# Design review: an antibody Fv against a YcxB-like protein

A tryptophan on a helix, the only one in the binding site, was the landmark of this target, a YcxB-like protein domain-containing protein from Bacillaceae. All structures and binding effects described here were predicted by computation, and experiments might show something different.

Target sequence: MSEIILLKATSSSKLKMAIENLSSEEWFRELYVDARYTHVFWHNNKIIKVLLVPANIELLKKDEKKAQEFIELVKDCSKK

Starting Fv: VH: EVTLKESGPALVKPTQTLTLTCTFSGFSLATSDELAGWIRQPPGKALEWLANIGSSDRKFYNPSLKNRLTISKDTSKNQVVLTMTNMDPVDTATYYCARLGASSLDVWGQGTMVTVSS VL: DIQMTQSPSSLSASVGDRVTITCLASEDVDNLLAWYQQKPGKAPKLLIYAASFLKSGVPSRFSGSGSGTDYTLTISSLQPEDFATYYCQQYYSNFWTFGGGTKVEIK

Computed backbone of the complex, before any changes:
Amino acid sequence: MSEIILLKATSSSKLKMAIENLSSEEWFRELYVDARYTHVFWHNNKIIKVLLVPANIELLKKDEKKAQEFIELVKDCSKK
Amino acid sequence: EVTLKESGPALVKPTQTLTLTCTFSGFSLATSDELAGWIRQPPGKALEWLANIGSSDRKFYNPSLKNRLTISKDTSKNQVVLTMTNMDPVDTATYYCARLGASSLDVWGQGTMVTVSS
Amino acid sequence: DIQMTQSPSSLSASVGDRVTITCLASEDVDNLLAWYQQKPGKAPKLLIYAASFLKSGVPSRFSGSGSGTDYTLTISSLQPEDFATYYCQQYYSNFWTFGGGTKVEIK
Repeated sequence: MSEIILLKATSSSKLKMAIENLSSEEWFRELYVDARYTHVFWHNNKIIKVLLVPANIELLKKDEKKAQEFIELVKDCSKK
Repeated sequence: EVTLKESGPALVKPTQTLTLTCTFSGFSLATSDELAGWIRQPPGKALEWLANIGSSDRKFYNPSLKNRLTISKDTSKNQVVLTMTNMDPVDTATYYCARLGASSLDVWGQGTMVTVSS
Repeated sequence: DIQMTQSPSSLSASVGDRVTITCLASEDVDNLLAWYQQKPGKAPKLLIYAASFLKSGVPSRFSGSGSGTDYTLTISSLQPEDFATYYCQQYYSNFWTFGGGTKVEIK
């Protein structure tokens, strides 16, 4: 297994876990399944960088202002 | 009520360029976050996705056809346009436009049959 | 490119039967999967998105389930208006793909 394949598998696994964790939040579940924005979560580096930090996940679940800022970031990134 | 209508030629000769137009009613392309897309279906066969275009002109193309497809929108006319070059008899199909909303392809046009024949 | 394999390609059933259609993705699509119904000469109609969410106005006899690579559309009690071709479609990747379709016919 090449180092590149191993690194992608590790990041993909962490990203999947983060999405599952945030999916307990209704606002996130509705955002994630929205076909207009789905590609952002797996292919946009800004969004992936946020989701790969565990502290950000907990902040998004606790803080409504941060959650709204993240929603707007997702929408902005889907336009580019 | 949102409706979509495809328009374009019913008959195209091999090697010609096909241009199809999708006109939206009851919905504004200028002010919406929703996308538009094109799907085709050869007679008796499965659906095939062709292209999507987003609110900020972000475009996605079927990679097997990407060199032949161009999608654009004209928000002043509330239209989305698909151009497909170098048509071949295997491209004979019903061509649909559809709106991409939160729940995937939620509104479809009635489709337009395009026959490619000499 | 994510291939979607539907099975069966066709089936015959009677009104009142429970019908199950399967869709197998070549890789994990994380429930980002839609189901469409198409009647002859008509455009497809969205039934289900996100693997299990019914579109508004779709009868409750339709349900979707599954995860990962394996997804199922179920019609709990087949009605005369349900004889149609059904397609799955993944929207996980940037490049969308449909299944080959399943034709549901009257027995």

Numbering is sequential along each chain, without an antibody scheme. Binder residues are marked heavy or light, and unmarked residues belong to the target.

At the start, the light chain met Trp42, Lys16, Tyr32 and Val33, while the heavy chain reached Arg36, His39 and the terminal Lys79 and Lys80. Both touched Ala35 in a short loop. Each variant was compared with the baseline, the best design up to that point.

## 1. Heavy Glu34Trp + light Tyr91Trp

Heavy Glu34 in CDR-H1 grazed Arg36, while light Tyr91 in CDR-L3 hydrogen-bonded to the Val33 backbone and rested against Ala35. Predicted affinity decreased with the two tryptophans. The variant could not be placed reliably on the target. The larger rings may have crowded the loop, but neither mutation was tested alone.

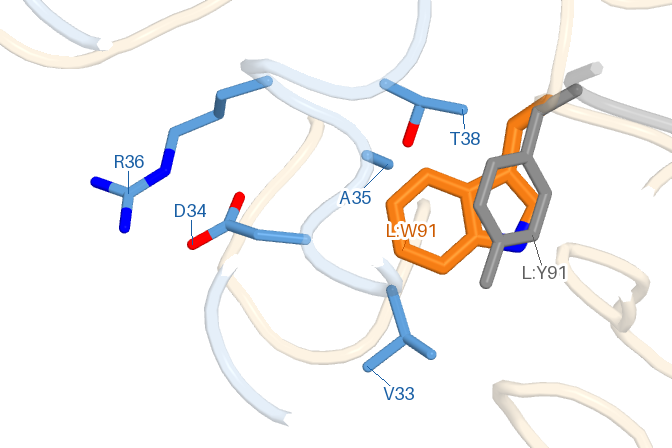
Light Tyr91Trp is overlaid on the earlier pose near Val33, Ala35 and Thr38, with the old side chain gray, the new one orange and target residues blue. The close-ups each come from a single predicted structure, whose polar contacts are dashed; only those that persist from model to model count as bonds in the text.

## 2. Heavy Ser55Lys

Heavy Ser55 in CDR-H2 made only glancing contact with Lys79. The lysine was disfavored by the calculation. No dependable binding geometry emerged, although repulsion from the target's terminal lysines was a plausible cause.

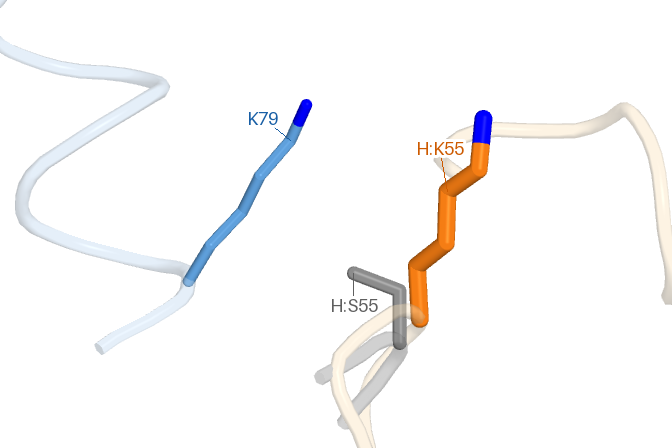
Heavy Ser55Lys is shown beside Lys79.

## 3. Heavy Ala102Gln

In CDR-H3, heavy Ala102 formed a backbone-to-backbone hydrogen bond with Ala35. Predicted binding was weaker with glutamine. The modelled complex was too uncertain to show why, and that bond did not in itself require alanine.

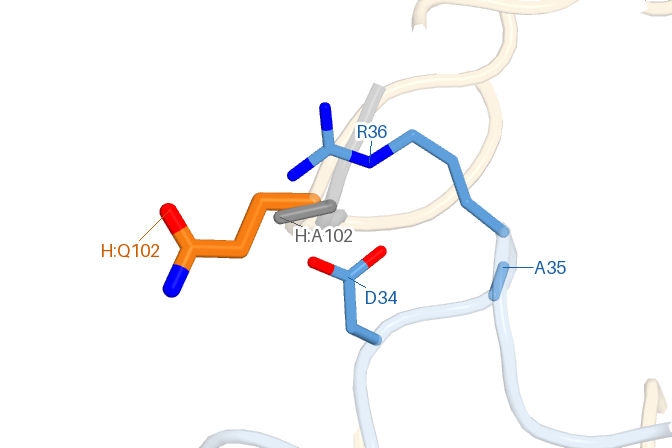
Heavy Ala102Gln appears with Asp34, Ala35 and Arg36.

## 4. Light Asp30Ile + light Tyr91Phe

Light Asp30 in CDR-L1 formed a salt bridge with Lys16 and both hydrogen-bonded to and lay against Tyr32. Light Tyr91 bonded to the Val33 backbone and touched Ala35. This variant was expected to be a weaker binder. Its placement was unresolved, but both mutations removed hydrogen-bonding groups, and either loss could have mattered.

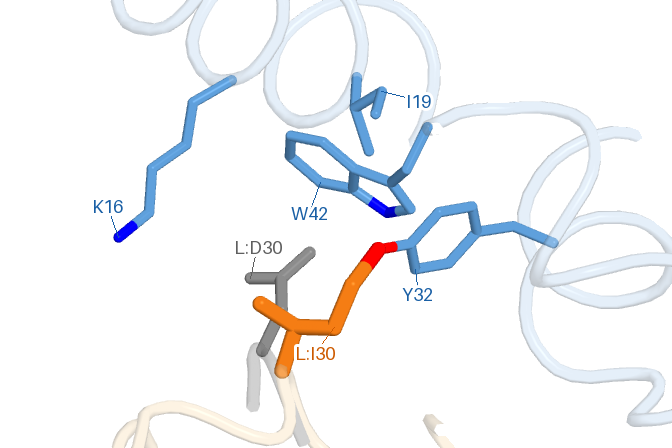
Light Asp30Ile is drawn among Lys16, Ile19, Tyr32 and Trp42.

## 5. Light Asp28Tyr

Light Asp28 in CDR-L1 also formed a salt bridge with Lys16. Predicted affinity was essentially unchanged, and the aspartate stayed. The tyrosine lay against Lys16, so its packing may have made up for the lost charge pair.

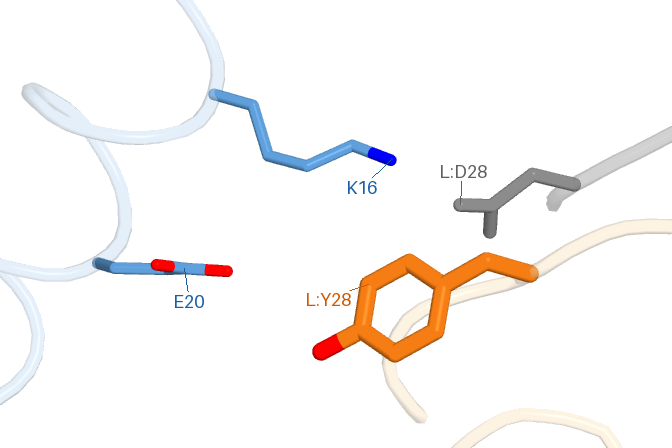
Light Asp28Tyr is shown with Lys16 and Glu20.

## 6. Heavy Ala102Leu

Leucine replaced heavy Ala102, the backbone partner of Ala35. Predicted affinity was lower, leaving the starting design as the baseline. There was no trustworthy complex to inspect, though a branched hydrophobic side chain may have been a poor neighbor for the target's charged Asp34.

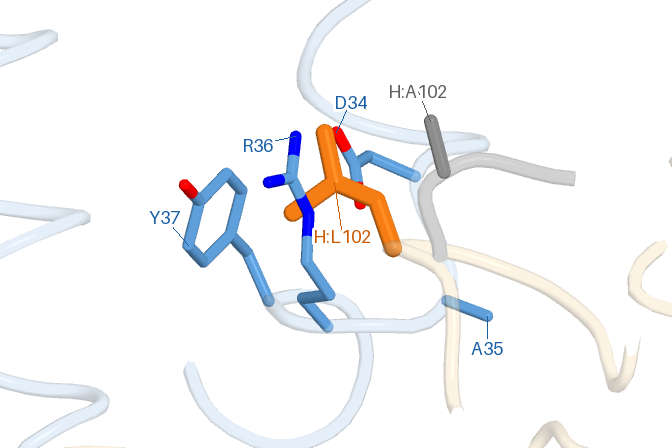
Heavy Ala102Leu is overlaid on the earlier pose beside target residues Asp34 to Tyr37.

## 7. Light Tyr92Phe

Light Tyr92 in CDR-L3 leaned on Trp42. The calculation favored phenylalanine, and this variant became the baseline. The new ring kept the same contact, which suggested that the tryptophan surface suited an aromatic partner without a hydroxyl, a group that is costly to take out of water.

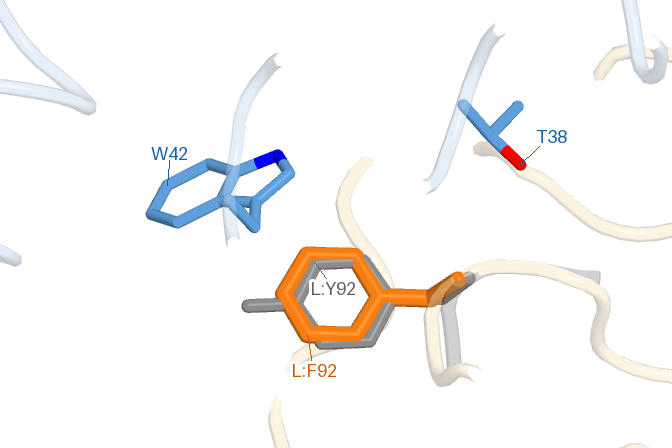
Light Tyr92Phe appears next to Thr38 and Trp42.

## 8. Heavy Ala102His

Heavy Ala102, still bonded to Ala35 through its backbone, was changed to histidine. Predicted binding held about level, so alanine was retained. Histidine preserved the bond and added contact with the target's Asp34. Elsewhere, heavy Leu35 gained packing against Arg36 while light Leu32 lost it against Val33, and these shifts may have cancelled out.

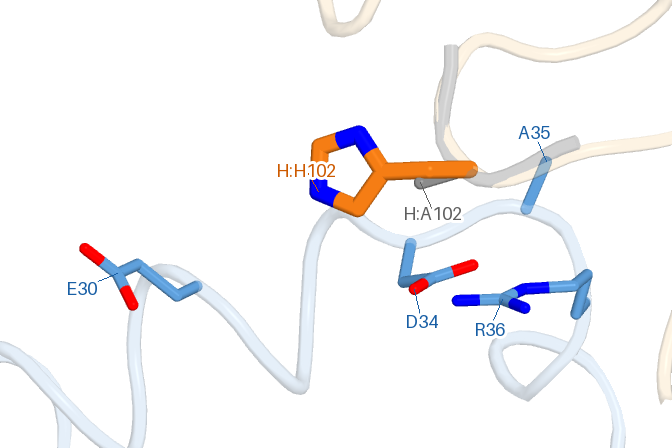
Heavy Ala102His is shown with target Glu30, Asp34, Ala35 and Arg36.

## 9. Heavy Glu34Asp + light Phe53Tyr

Heavy Glu34 scarcely reached Arg36, and light Phe53 in CDR-L2 only brushed Val33. Predicted affinity increased, and both mutations entered the baseline. Heavy Asp34 formed a salt bridge with Arg36, and light Tyr53 settled against Val33. Heavy Asp33 also gained a hydrogen bond to Tyr37, and heavy Leu35 gained contact with Arg36. The shorter acid may have seated CDR-H1 better, but the two mutations' contributions were not separated.

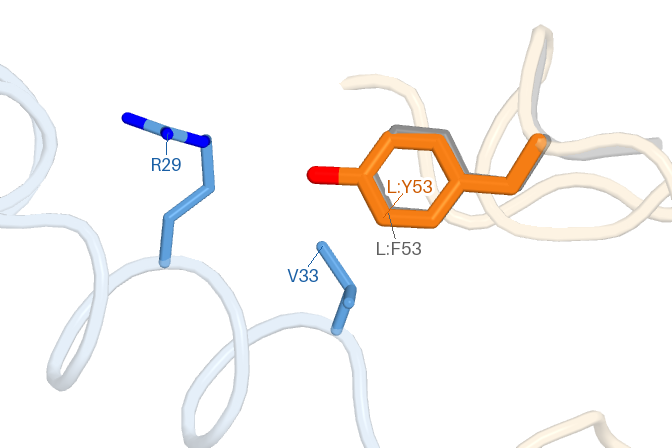
Light Phe53Tyr is drawn beside Arg29 and Val33.

## 10. Heavy Gly101Gln

Heavy Gly101 in CDR-H3 skimmed the target's Asp34, Ala35 and Arg36. With glutamine, predicted binding was weaker. The new side chain made no firmer contact, and heavy Asp33 lost its hydrogen bond to Tyr37. Glycine's small size or backbone freedom may have helped the neighboring loops fit.

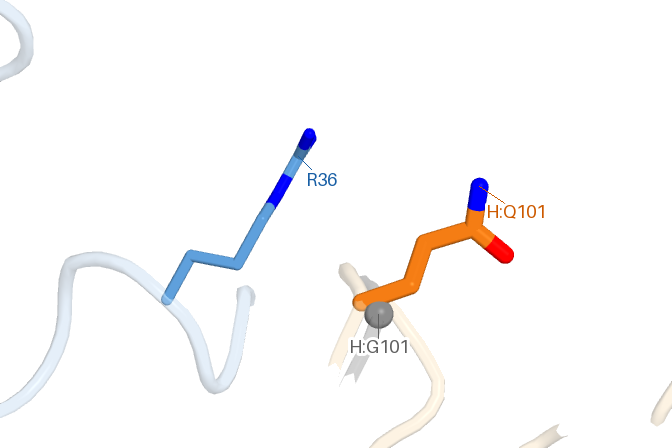
Heavy Gly101Gln appears near Arg36.

## 11. Heavy Arg58Gln

Heavy Arg58 in CDR-H2 lay against His39 and Lys80 and hydrogen-bonded to the Lys80 backbone. The calculation showed no clear preference, and arginine stayed. Glutamine instead bonded to the Ser78 backbone and touched Lys79. Heavy Ser56 lost its bond to the Lys79 backbone and heavy Leu100 its contact with Ala35, while light Asp30 no longer sat near the like-charged Glu20. Gains and losses apparently balanced.

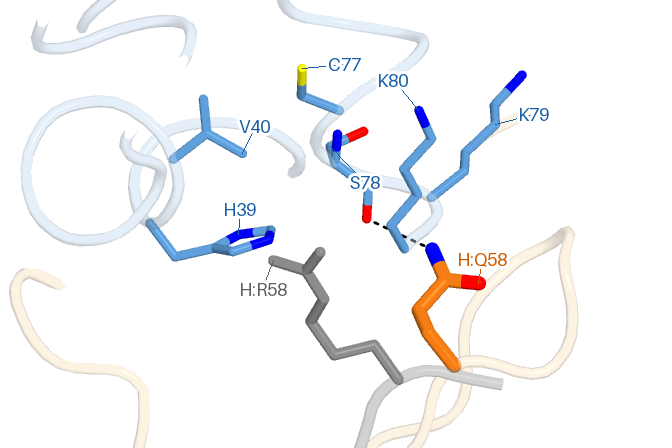
Heavy Arg58Gln is shown with His39, Ser78, Lys79 and Lys80.

## 12. Heavy Ala102Gln

Glutamine again replaced heavy Ala102, the backbone partner of Ala35, now on the baseline from variant 9. Predicted affinity hardly moved, and the mutation was not kept. Like histidine, glutamine retained the backbone bond and touched the target's Asp34. The contrast with variant 3 suggested that tolerance here depended on the rest of the interface.

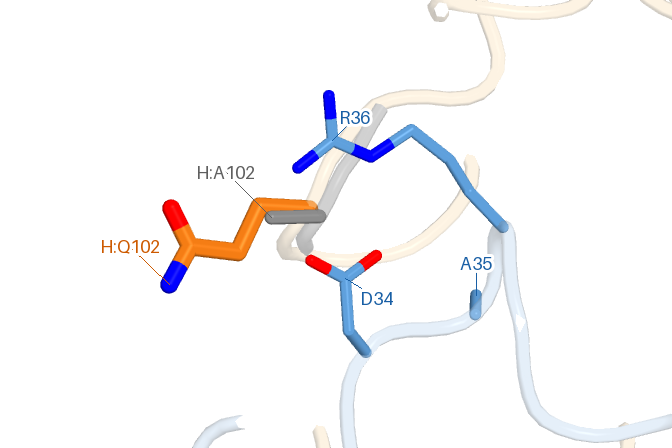
Heavy Ala102Gln is drawn alongside target Asp34, Ala35 and Arg36.

## 13. Heavy Ser56Met + light Asp28Glu

Heavy Ser56 in CDR-H2 touched Lys79 and hydrogen-bonded to its backbone, while light Asp28 paired with Lys16. The variant was expected to bind about as well as the baseline, which was retained. Methionine kept the packing without the bond, and glutamate kept the salt bridge. Light Tyr91 lost its bond to Val33, perhaps offset by light Asp30 moving away from Glu20.

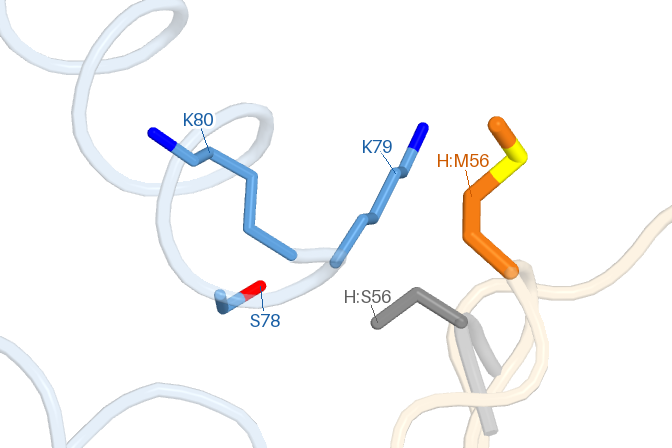
Heavy Ser56Met appears with Ser78, Lys79 and Lys80.

## 14. Heavy Arg58Gln + heavy Ser104Trp

Heavy Arg58 engaged His39 and Lys80, whereas heavy Ser104 in CDR-H3 hardly touched Ala35. Predicted affinity was similar, and neither mutation was carried forward. Glutamine again met Ser78 and Lys79. The new tryptophan bonded to the Val33 backbone and pressed against Ala35, which light Trp96 now also touched. However, CDR-H1 lost its Tyr37 bond and its salt bridge and packing with Arg36. Since heavy Arg58Gln alone was neutral, the bulky ring probably traded one set of contacts for another.

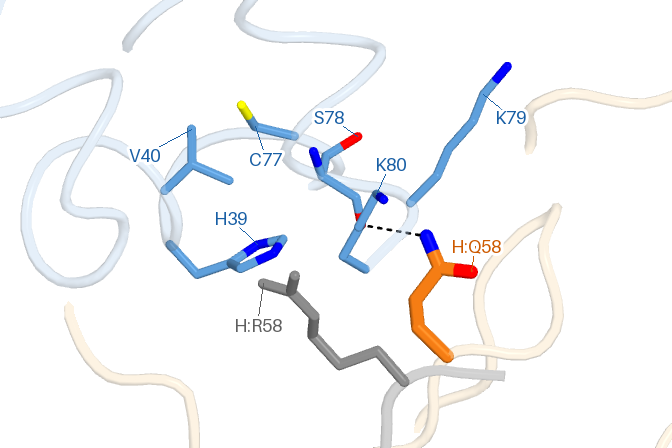
Heavy Arg58Gln is shown near His39 and target residues Cys77 to Lys80.

## 15. Light Phe92Glu + light Asn94Arg

In CDR-L3, light Phe92 rested on Trp42 and light Asn94 on His43. Predicted binding was far weaker, and no convincing arrangement of the complex was found. Putting a charge in place of the ring against Trp42 was a likely penalty, though a long, positive arginine beside His43 could also have contributed.

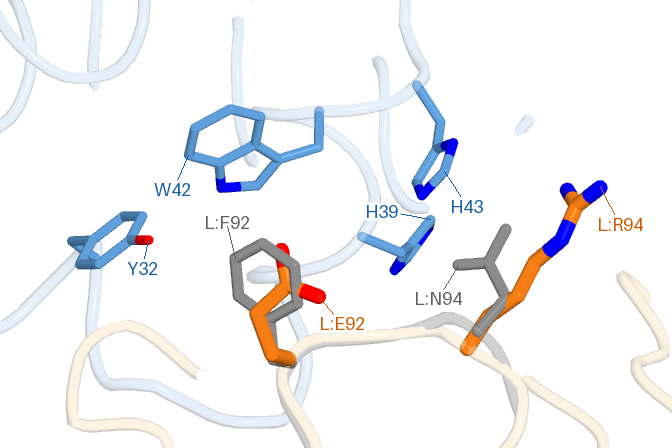
Light Phe92Glu + light Asn94Arg are overlaid on the earlier pose near Tyr32, His39, Trp42 and His43.

## 16. Heavy Ser104Asn

Heavy Ser104, at the fringe of Ala35, was replaced by asparagine. Predicted affinity was higher, and the mutation joined the baseline. Asparagine fitted against Ala35, although heavy Leu100 lost its packing there and light Tyr53 its packing with Val33. A modestly larger side chain may have filled the gap without displacing CDR-H1, as tryptophan appeared to do.

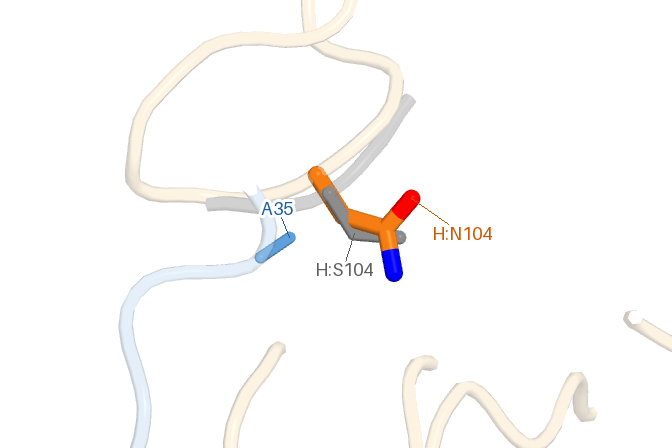
Heavy Ser104Asn is drawn beside Ala35.

## The resulting design and the target's preferences

Variant 16 was the best overall, carrying heavy Glu34Asp + heavy Ser104Asn + light Phe53Tyr + light Tyr92Phe. Its predicted binding was far stronger than that of the start, and its interface was modelled with moderate confidence.

Final Fv: VH: EVTLKESGPALVKPTQTLTLTCTFSGFSLATSDDLAGWIRQPPGKALEWLANIGSSDRKFYNPSLKNRLTISKDTSKNQVVLTMTNMDPVDTATYYCARLGASNLDVWGQGTMVTVSS VL: DIQMTQSPSSLSASVGDRVTITCLASEDVDNLLAWYQQKPGKAPKLLIYAASYLKSGVPSRFSGSGSGTDYTLTISSLQPEDFATYYCQQYFSNFWTFGGGTKVEIK

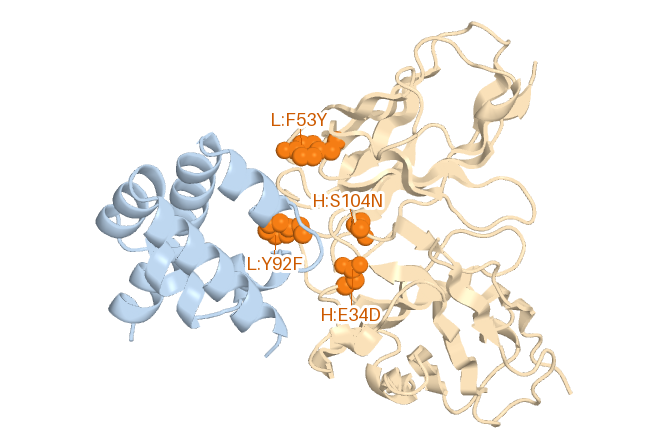
The whole final complex is shown with the target pale blue, the binder pale orange and side chains that differ from the start as orange spheres.

The predictions favored acidic side chains facing the target's basic ones: heavy Asp33 at Lys79, heavy Asp34 at Arg36, and light Asp28 and Asp30 at Lys16. Against Trp42, they preferred a nonpolar aromatic ring at light 92. Around Ala35, they favored glycine at heavy 101, a backbone hydrogen bond from heavy 102 and a medium-sized asparagine at heavy 104, with light Tyr91 bonding to Val33. Light Leu32, heavy Leu35 and heavy Phe60 supplied hydrophobic packing but were never varied. Light 28, heavy 56 and heavy 58 accepted alternatives without gain.

The calculations argued against lysine at heavy 55, glutamine at heavy 101 and leucine at heavy 102, where no larger side chain helped. On evidence from paired mutations only, they also discouraged tryptophans at heavy 34 and light 91, removal of the polar groups at light 30 and 91, and above all charged residues at light 92 and 94, facing Trp42 and His43.